# Mutating a minibinder against S-adenosylmethionine decarboxylase proenzyme

The target is S-adenosylmethionine decarboxylase proenzyme from Chrysiogenaceae.

Target sequence: MVHALAKHIIVEFYNCNPQIIGDVVLIQQHVEGAITFSTSSIEESFFQPTPENGANGTVITADIRVSIHTWPSHSYAAVDIFTPSNTIDPWLAYDYLKERLEAQYDSATELRRGQIKVGQGSPFQRSFL

Starting binder: NLEKQREMLELARQIRELLLRVRRNPHDPDAAGELADLKRRAKKVAEEAPNDTKVQIAYDVVLFGASAIEEHLRRAAQ

This is the structural model for those sequences.
Amino acid sequence: MVHALAKHIIVEFYNCNPQIIGDVVLIQQHVEGAITFSTSSIEESFFQPTPENGANGTVITADIRVSIHTWPSHSYAAVDIFTPSNTIDPWLAYDYLKERLEAQYDSATELRRGQIKVGQGSPFQRSFL
Amino acid sequence: NLEKQREMLELARQIRELLLRVRRNPHDPDAAGELADLKRRAKKVAEEAPNDTKVQIAYDVVLFGASAIEEHLRRAAQ
Repeated sequence: MVHALAKHIIVEFYNCNPQIIGDVVLIQQHVEGAITFSTSSIEESFFQPTPENGANGTVITADIRVSIHTWPSHSYAAVDIFTPSNTIDPWLAYDYLKERLEAQYDSATELRRGQIKVGQGSPFQRSFL
Repeated sequence: NLEKQREMLELARQIRELLLRVRRNPHDPDAAGELADLKRRAKKVAEEAPNDTKVQIAYDVVLFGASAIEEHLRRAAQ
């Protein structure tokens, strides 16, 4: 019985290497690598520089997506990793990015998304807020 | 080069599976030999497609996984 449709990891990477997280091309390559380590496929990516000399982008596949926004002046990157697949471990993508961004420390929260009770429906089955 | 892309992606998959196996059993007696073989094969593919960005990204993934496996094996040997 599956209680959640997806895993969603919200990640704070602190004290990253500013030379890495300020390089939009390198950030795209690292996010693509994180996806490859998790699933071995890449379907779409879109990245652009930010006004604060960082990177903003996402890589999407059928089974996982990763989005990132970096602030080199704060040595900080915000990452989210979303997978609807029961066979993909999103923490592998997290591990890859932590290493490649050279984050000195981090904070990560896993959210279970689409918490659905399997069985006969109740007319009062309300989502939790 | 689609053939080289497929080869490197398969090697990256095998590295991922070997890492997961070593995390479950860091004293796996076959792991060091399997890792050496995967690294050798991946290096050859990367050298045969030096300008294929998809091959090179997947090779970086293999190297990352290889380093993680080596650390687990090193700790187990202590």

All structures and binding outcomes here are computed, and none has been tested experimentally.

## Trial 1: L9M, R16N, V61T

Together, L9M, R16N and V61T are predicted to impair binding severely, leaving no reliable bound structure. In the starting binder, Arg16 hydrogen-bonds to the target's Ser40 and Phe37 backbone, while Val61 rests against target Gly33, Thr36, Phe37 and Tyr96. Asparagine may be too short for those bonds, and threonine brings a hydroxyl to a largely nonpolar patch.

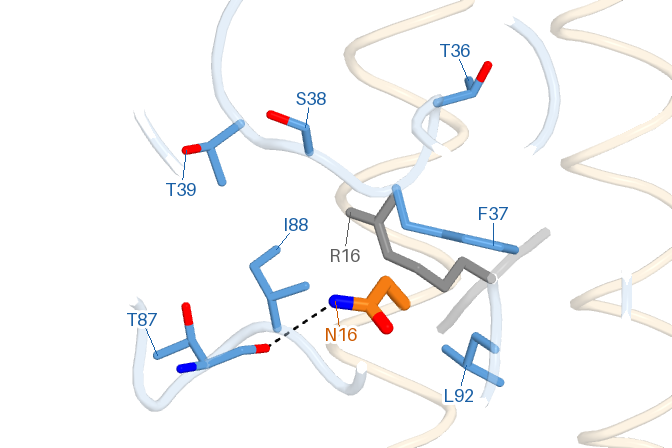
R16N, with the old side chain gray, the new one orange, and target residues including Phe37, Ser38 and Leu92 blue. Throughout, dashed lines are the polar contacts of just the one model drawn; only those that persist from model to model count as bonds in the text.

## Trial 2: R16Y, V61I

The calculation strongly disfavors R16Y with V61I and cannot place the binder with confidence. Tyrosine lacks arginine's charge and flexibility, while isoleucine adds bulk near target Gly33. Either could be responsible.

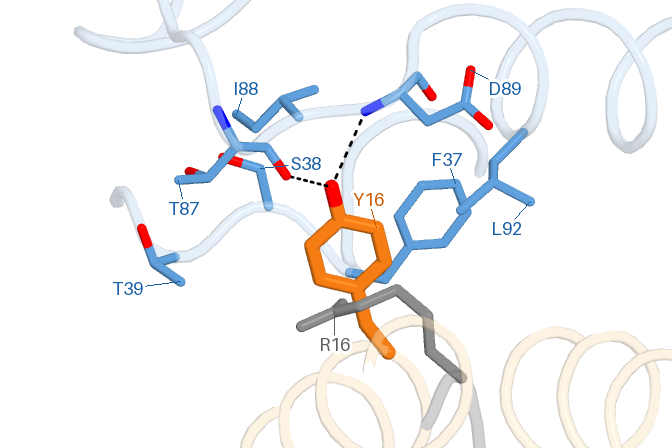
R16Y beside target Phe37, Ser38 and Leu92.

## Trial 3: L9V, R13L, V61P

L9V, R13L and V61P are predicted to diminish binding. On the binder's first helix, position 9 trades target Ser40 for Thr36, and Leu13 meets target Thr39. Binder Pro61 keeps valine's partners, so the contacts offer little explanation, though proline may strain the third helix.

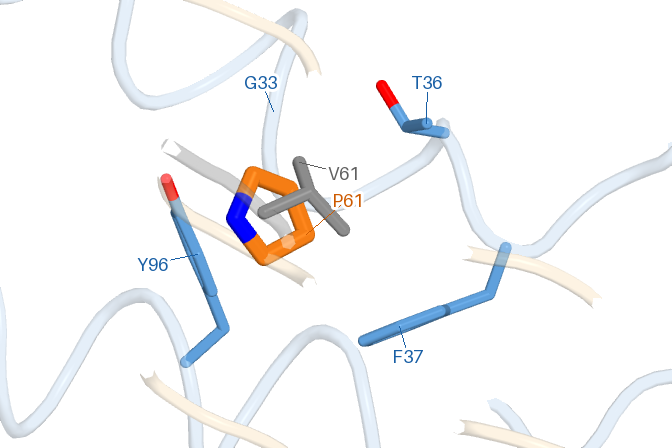
V61P among target Gly33, Thr36, Phe37 and Tyr96.

## Trial 4: I57L, D60N, F64W

Combining I57L, D60N and F64W is heavily disfavored by the calculation, and no dependable complex emerges. Binder Asp60 pairs with target Arg100 in a salt bridge that neutral asparagine cannot make. The other mutations reshape side chains that lie against the target helices, so the cause is unresolved.

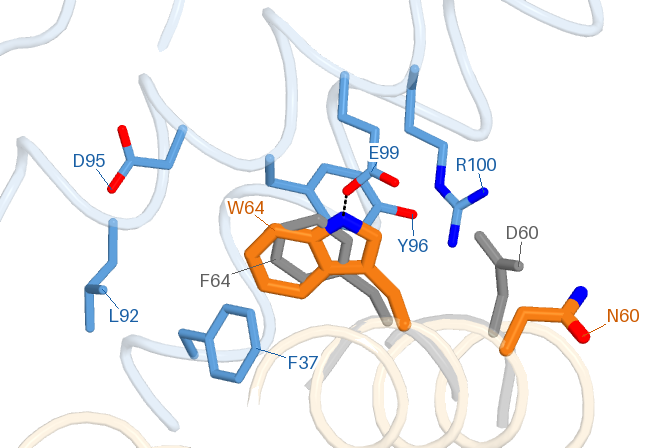
F64W and D60N facing target Tyr96, Glu99 and Arg100.

## Trial 5: R13H, V61F

R13H with V61F is predicted to impair binding. Binder His13 meets target Thr39, and the new ring at 61 reaches target Leu92 but leaves Gly33. Binder Arg16 moves its hydrogen bond from the target's Phe37 backbone to that of Thr87 and loses Ser38, while binder Phe64 loses Phe37. The gains may not repay these losses.

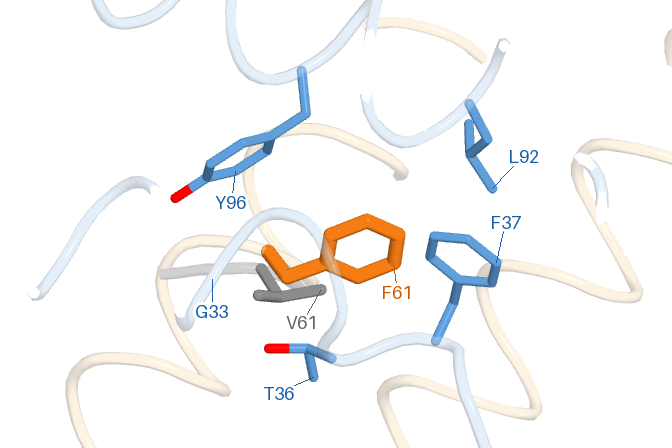
V61F near target Phe37, Leu92 and Tyr96.

## Trial 6: R16L, R23W, A58I

With R16L, R23W and A58I, predicted binding diminishes sharply and the binder's placement becomes uncertain. Leucine cannot supply the hydrogen bonds of binder Arg16. Bulkier groups at 23 and 58, which previously only graze target Leu92 and Thr36 respectively, might also cause crowding.

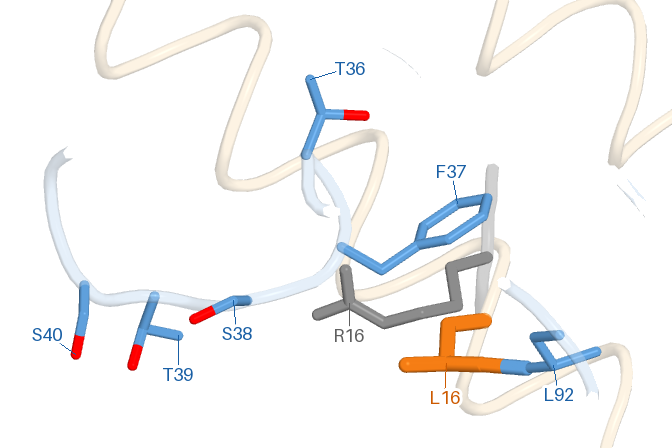
R16L alongside target Phe37, Ser40 and Leu92.

## Trial 7: L9I, V61M

L9I and V61M are predicted to impair binding greatly, with no convincing bound arrangement. Both keep their sites hydrophobic, which suggests that shape matters, whether beside target Ser40 or at the patch around target Phe37.

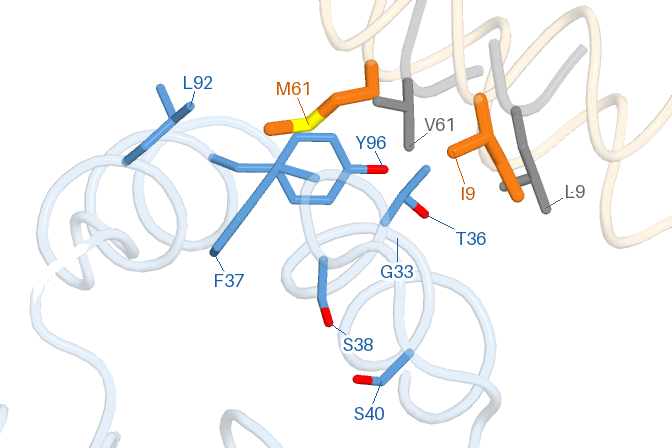
V61M and L9I with target Phe37, Ser40 and Tyr96.

## Trial 8: L20M, A58P, V61T

The calculation strongly disfavors L20M, A58P and V61T, yielding no trustworthy complex. Binder Leu20 has no lasting target contact to lose. Likelier causes are proline interrupting the third helix's backbone hydrogen bonds, or polar threonine facing the target's aromatic rings.

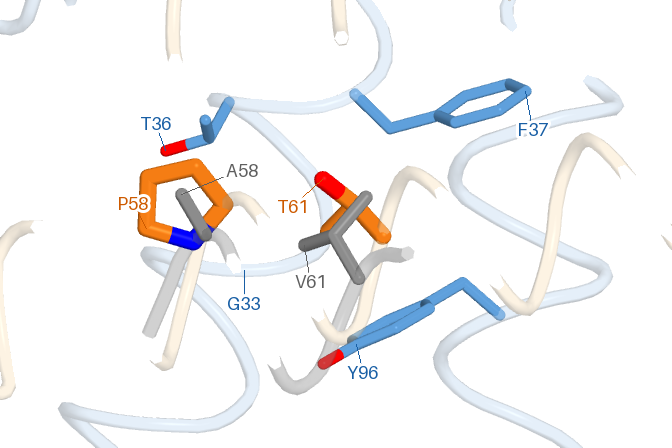
V61T and A58P opposite target Thr36, Phe37 and Tyr96.

## Trial 9: L9M, R23K, D60H

L9M, R23K and D60H are predicted to diminish binding steeply, and the binding mode is unresolved. The first two are conservative, whereas histidine removes the carboxylate that engages target Tyr96 and Arg100, a plausible cause. The starting binder remains the best design so far.

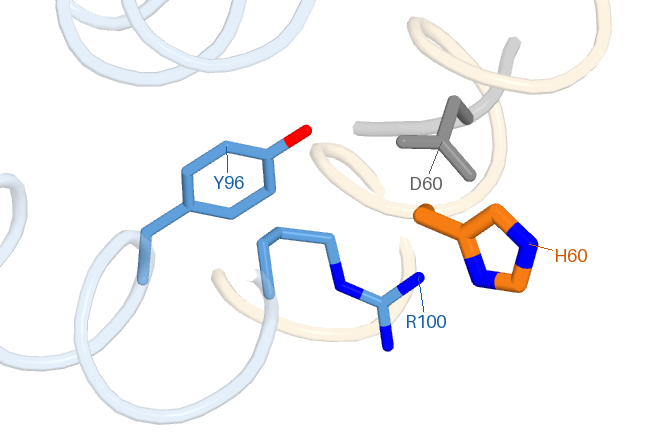
D60H next to target Tyr96 and Arg100.

## Trial 10: A12V, V61F, G65A

A12V, V61F and G65A are predicted to boost binding, and all three carry forward. Binder Val12 lies against target Thr36 and Phe37, where alanine made no steady contact. Binder Phe61 reaches target Leu92, with the same surrounding rearrangement as in trial 5.

The different outcome therefore points to the accompanying mutations. Valine adds nonpolar packing, and binder Ala65, without steady target contact, may stabilize its helix better than glycine.

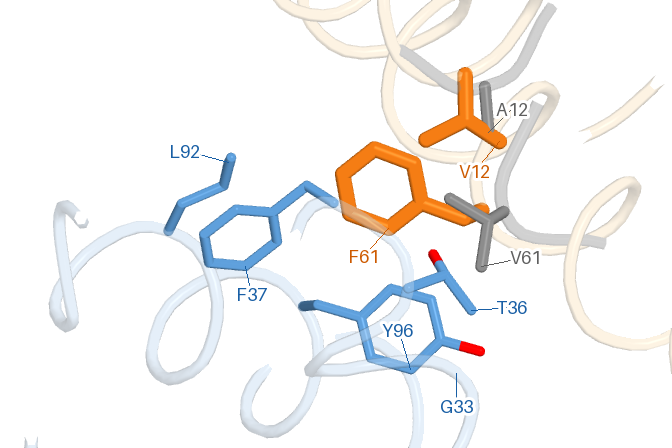
V61F and A12V against target Thr36, Phe37, Leu92 and Tyr96.

## Trial 11: R13H, D30E, A68R

Adding R13H, D30E and A68R is favored by the calculation, giving a new best design so far. Binder Arg68 brushes target Asp95 and Glu99, where positive charge may help, and binder Asp60 gains packing against target Arg100. The binder's His13 and Glu30 make no steady target contact, so their roles are unclear.

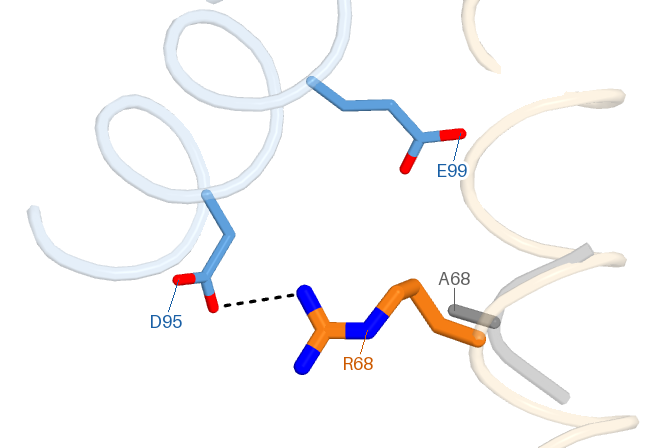
A68R near target Asp95 and Glu99.

## Trial 12: L20R, N51D, F64W

L20R, N51D and F64W are predicted to impair binding severely. Binder Trp64 keeps phenylalanine's partners, adds target Arg100 and hydrogen-bonds to Glu99. However, binder Asp60 loses its packing and backbone hydrogen bond with Arg100, and binder Arg16 returns to the target's Phe37 backbone. The new charges at 20 and 51 find no steady target partner but might disturb the binder itself.

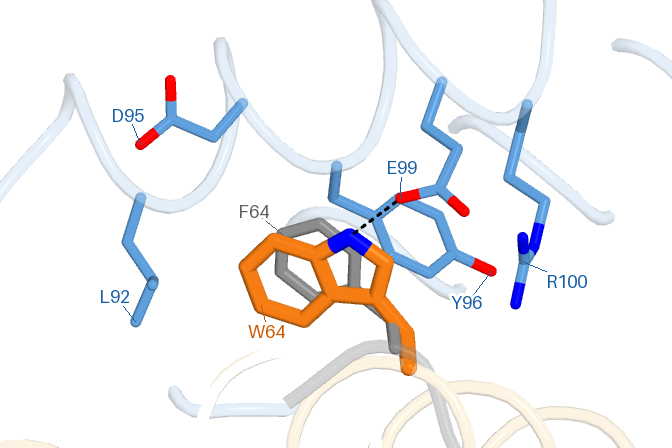
F64W beside target Tyr96, Glu99 and Arg100.

## Trial 13: R16V, I57N, F61V

The calculation heavily disfavors R16V, I57N and F61V. Both valines fall short of target Leu92, and binder Asn57 replaces packing on target Gln29 and Glu32 with a hydrogen bond to the Gln29 backbone. Binder Arg23 loses a salt bridge to target Asp95, and binder Asp60 its bond to target Tyr96. New contacts from the binder's Leu9 and His13 apparently cannot compensate.

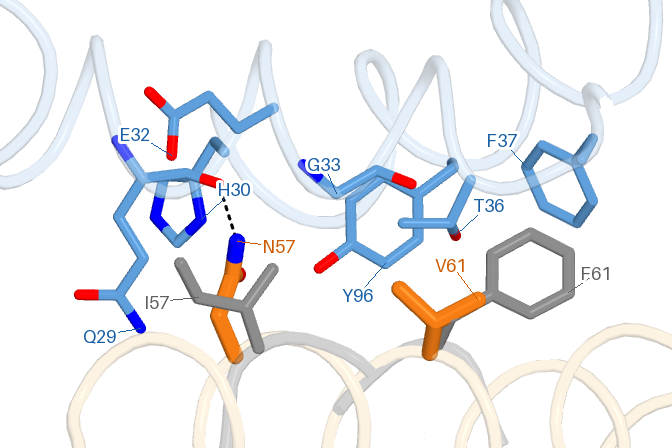
F61V and I57N with target Gln29, Glu32, Phe37 and Tyr96.

## Trial 14: L9I, F61L, L63Y

Predicted binding diminishes greatly with L9I, F61L and L63Y, and no credible complex remains. Leucine may underfill the space that binder Phe61 occupies among target Phe37, Leu92 and Tyr96, although tyrosine near target Arg100 or the β-branched residue at 9 could also contribute.

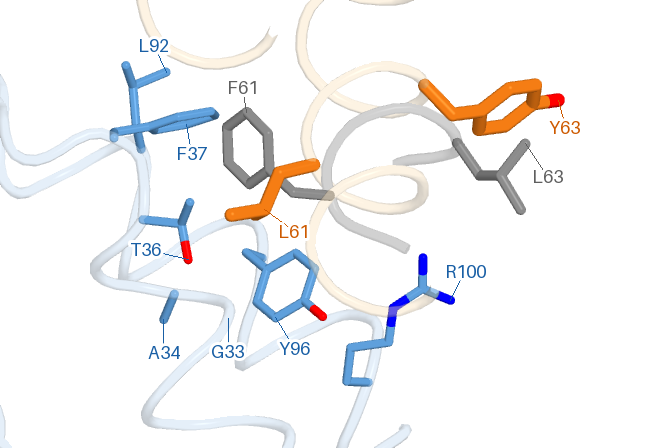
F61L and L63Y facing target Phe37, Tyr96 and Arg100.

## Trial 15: R16A, F64W

R16A with F64W is predicted to improve binding, and both are kept. Binder Trp64 spreads across target Leu92, Asp95, Tyr96, Glu99 and Arg100, making a hydrogen bond to Glu99 that a phenyl ring cannot offer. Binder Ala16 gives up the bond to target Thr87 and only skims Phe37 and Leu92. Target Thr36 now meets binder Leu9 and loses binder Phe61.

F64W also appears in two strongly disfavored trials, so the outcome seems to depend on its companions, and neither mutation earns sole credit.

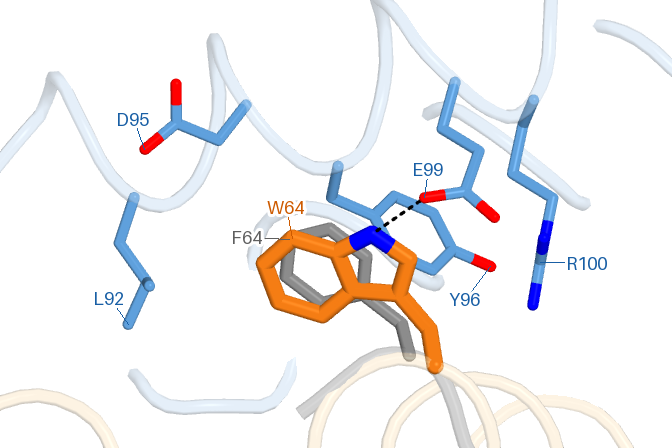
F64W among target Leu92, Asp95, Tyr96, Glu99 and Arg100.

## Trial 16: L19F, R23G

L19F and R23G are strongly disfavored by the calculation, which finds no reliable placement. Glycine removes binder Arg23's salt bridge to target Asp95 and may loosen the first helix, while phenylalanine could crowd target Leu92. Neither is kept.

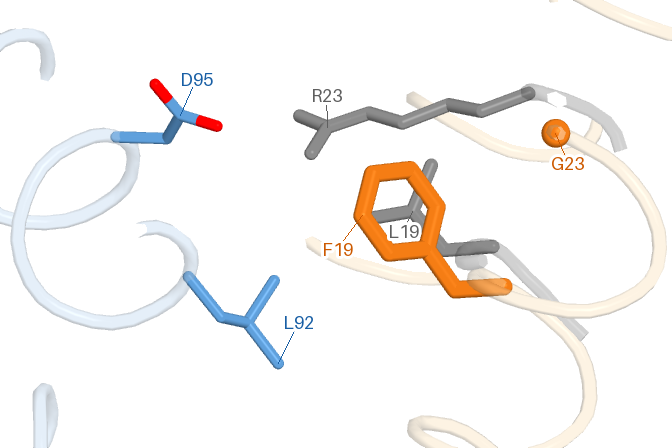
L19F and R23G near target Leu92 and Asp95.

## What this target wants from a binder

The best design overall comes from trial 15 and is predicted to bind far better than the start. It carries A12V, R13H, R16A, D30E, V61F, F64W, G65A and A68R.

Final binder: NLEKQREMLELVHQIAELLLRVRRNPHDPEAAGELADLKRRAKKVAEEAPNDTKVQIAYDFVLWAASRIEEHLRRAAQ

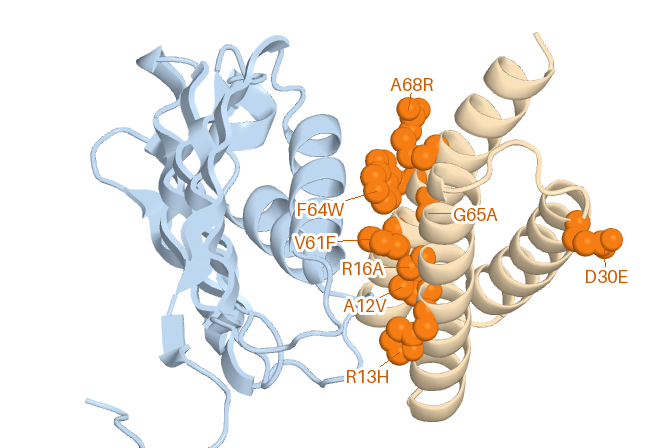
The final complex, with the target pale blue, the binder pale orange, and side chains that differ from the start as orange spheres.

The predictions favor an aromatic center on the binder's third helix: Phe61 against target Phe37, Leu92 and Tyr96, and Trp64 along the target helix from Leu92 to Arg100. Aliphatic binder residues extend the packing, with Ile57 on target Gln29 and Glu32, and binder Leu9 and Val12 around target Thr36. Binder His13 now touches target Phe37 and hydrogen-bonds to the Ser38 backbone, while position 16 can be small in this setting.

Complementary charges surround that center: binder Arg23, Asp60 and Arg68 pair with target Asp95, Arg100 and Glu99, respectively. The calculation disfavors combinations that remove the charge at 23 or 60, shrink Phe61, or put proline or glycine into the contacting helices. Because every trial changes several residues, these preferences are best applied together.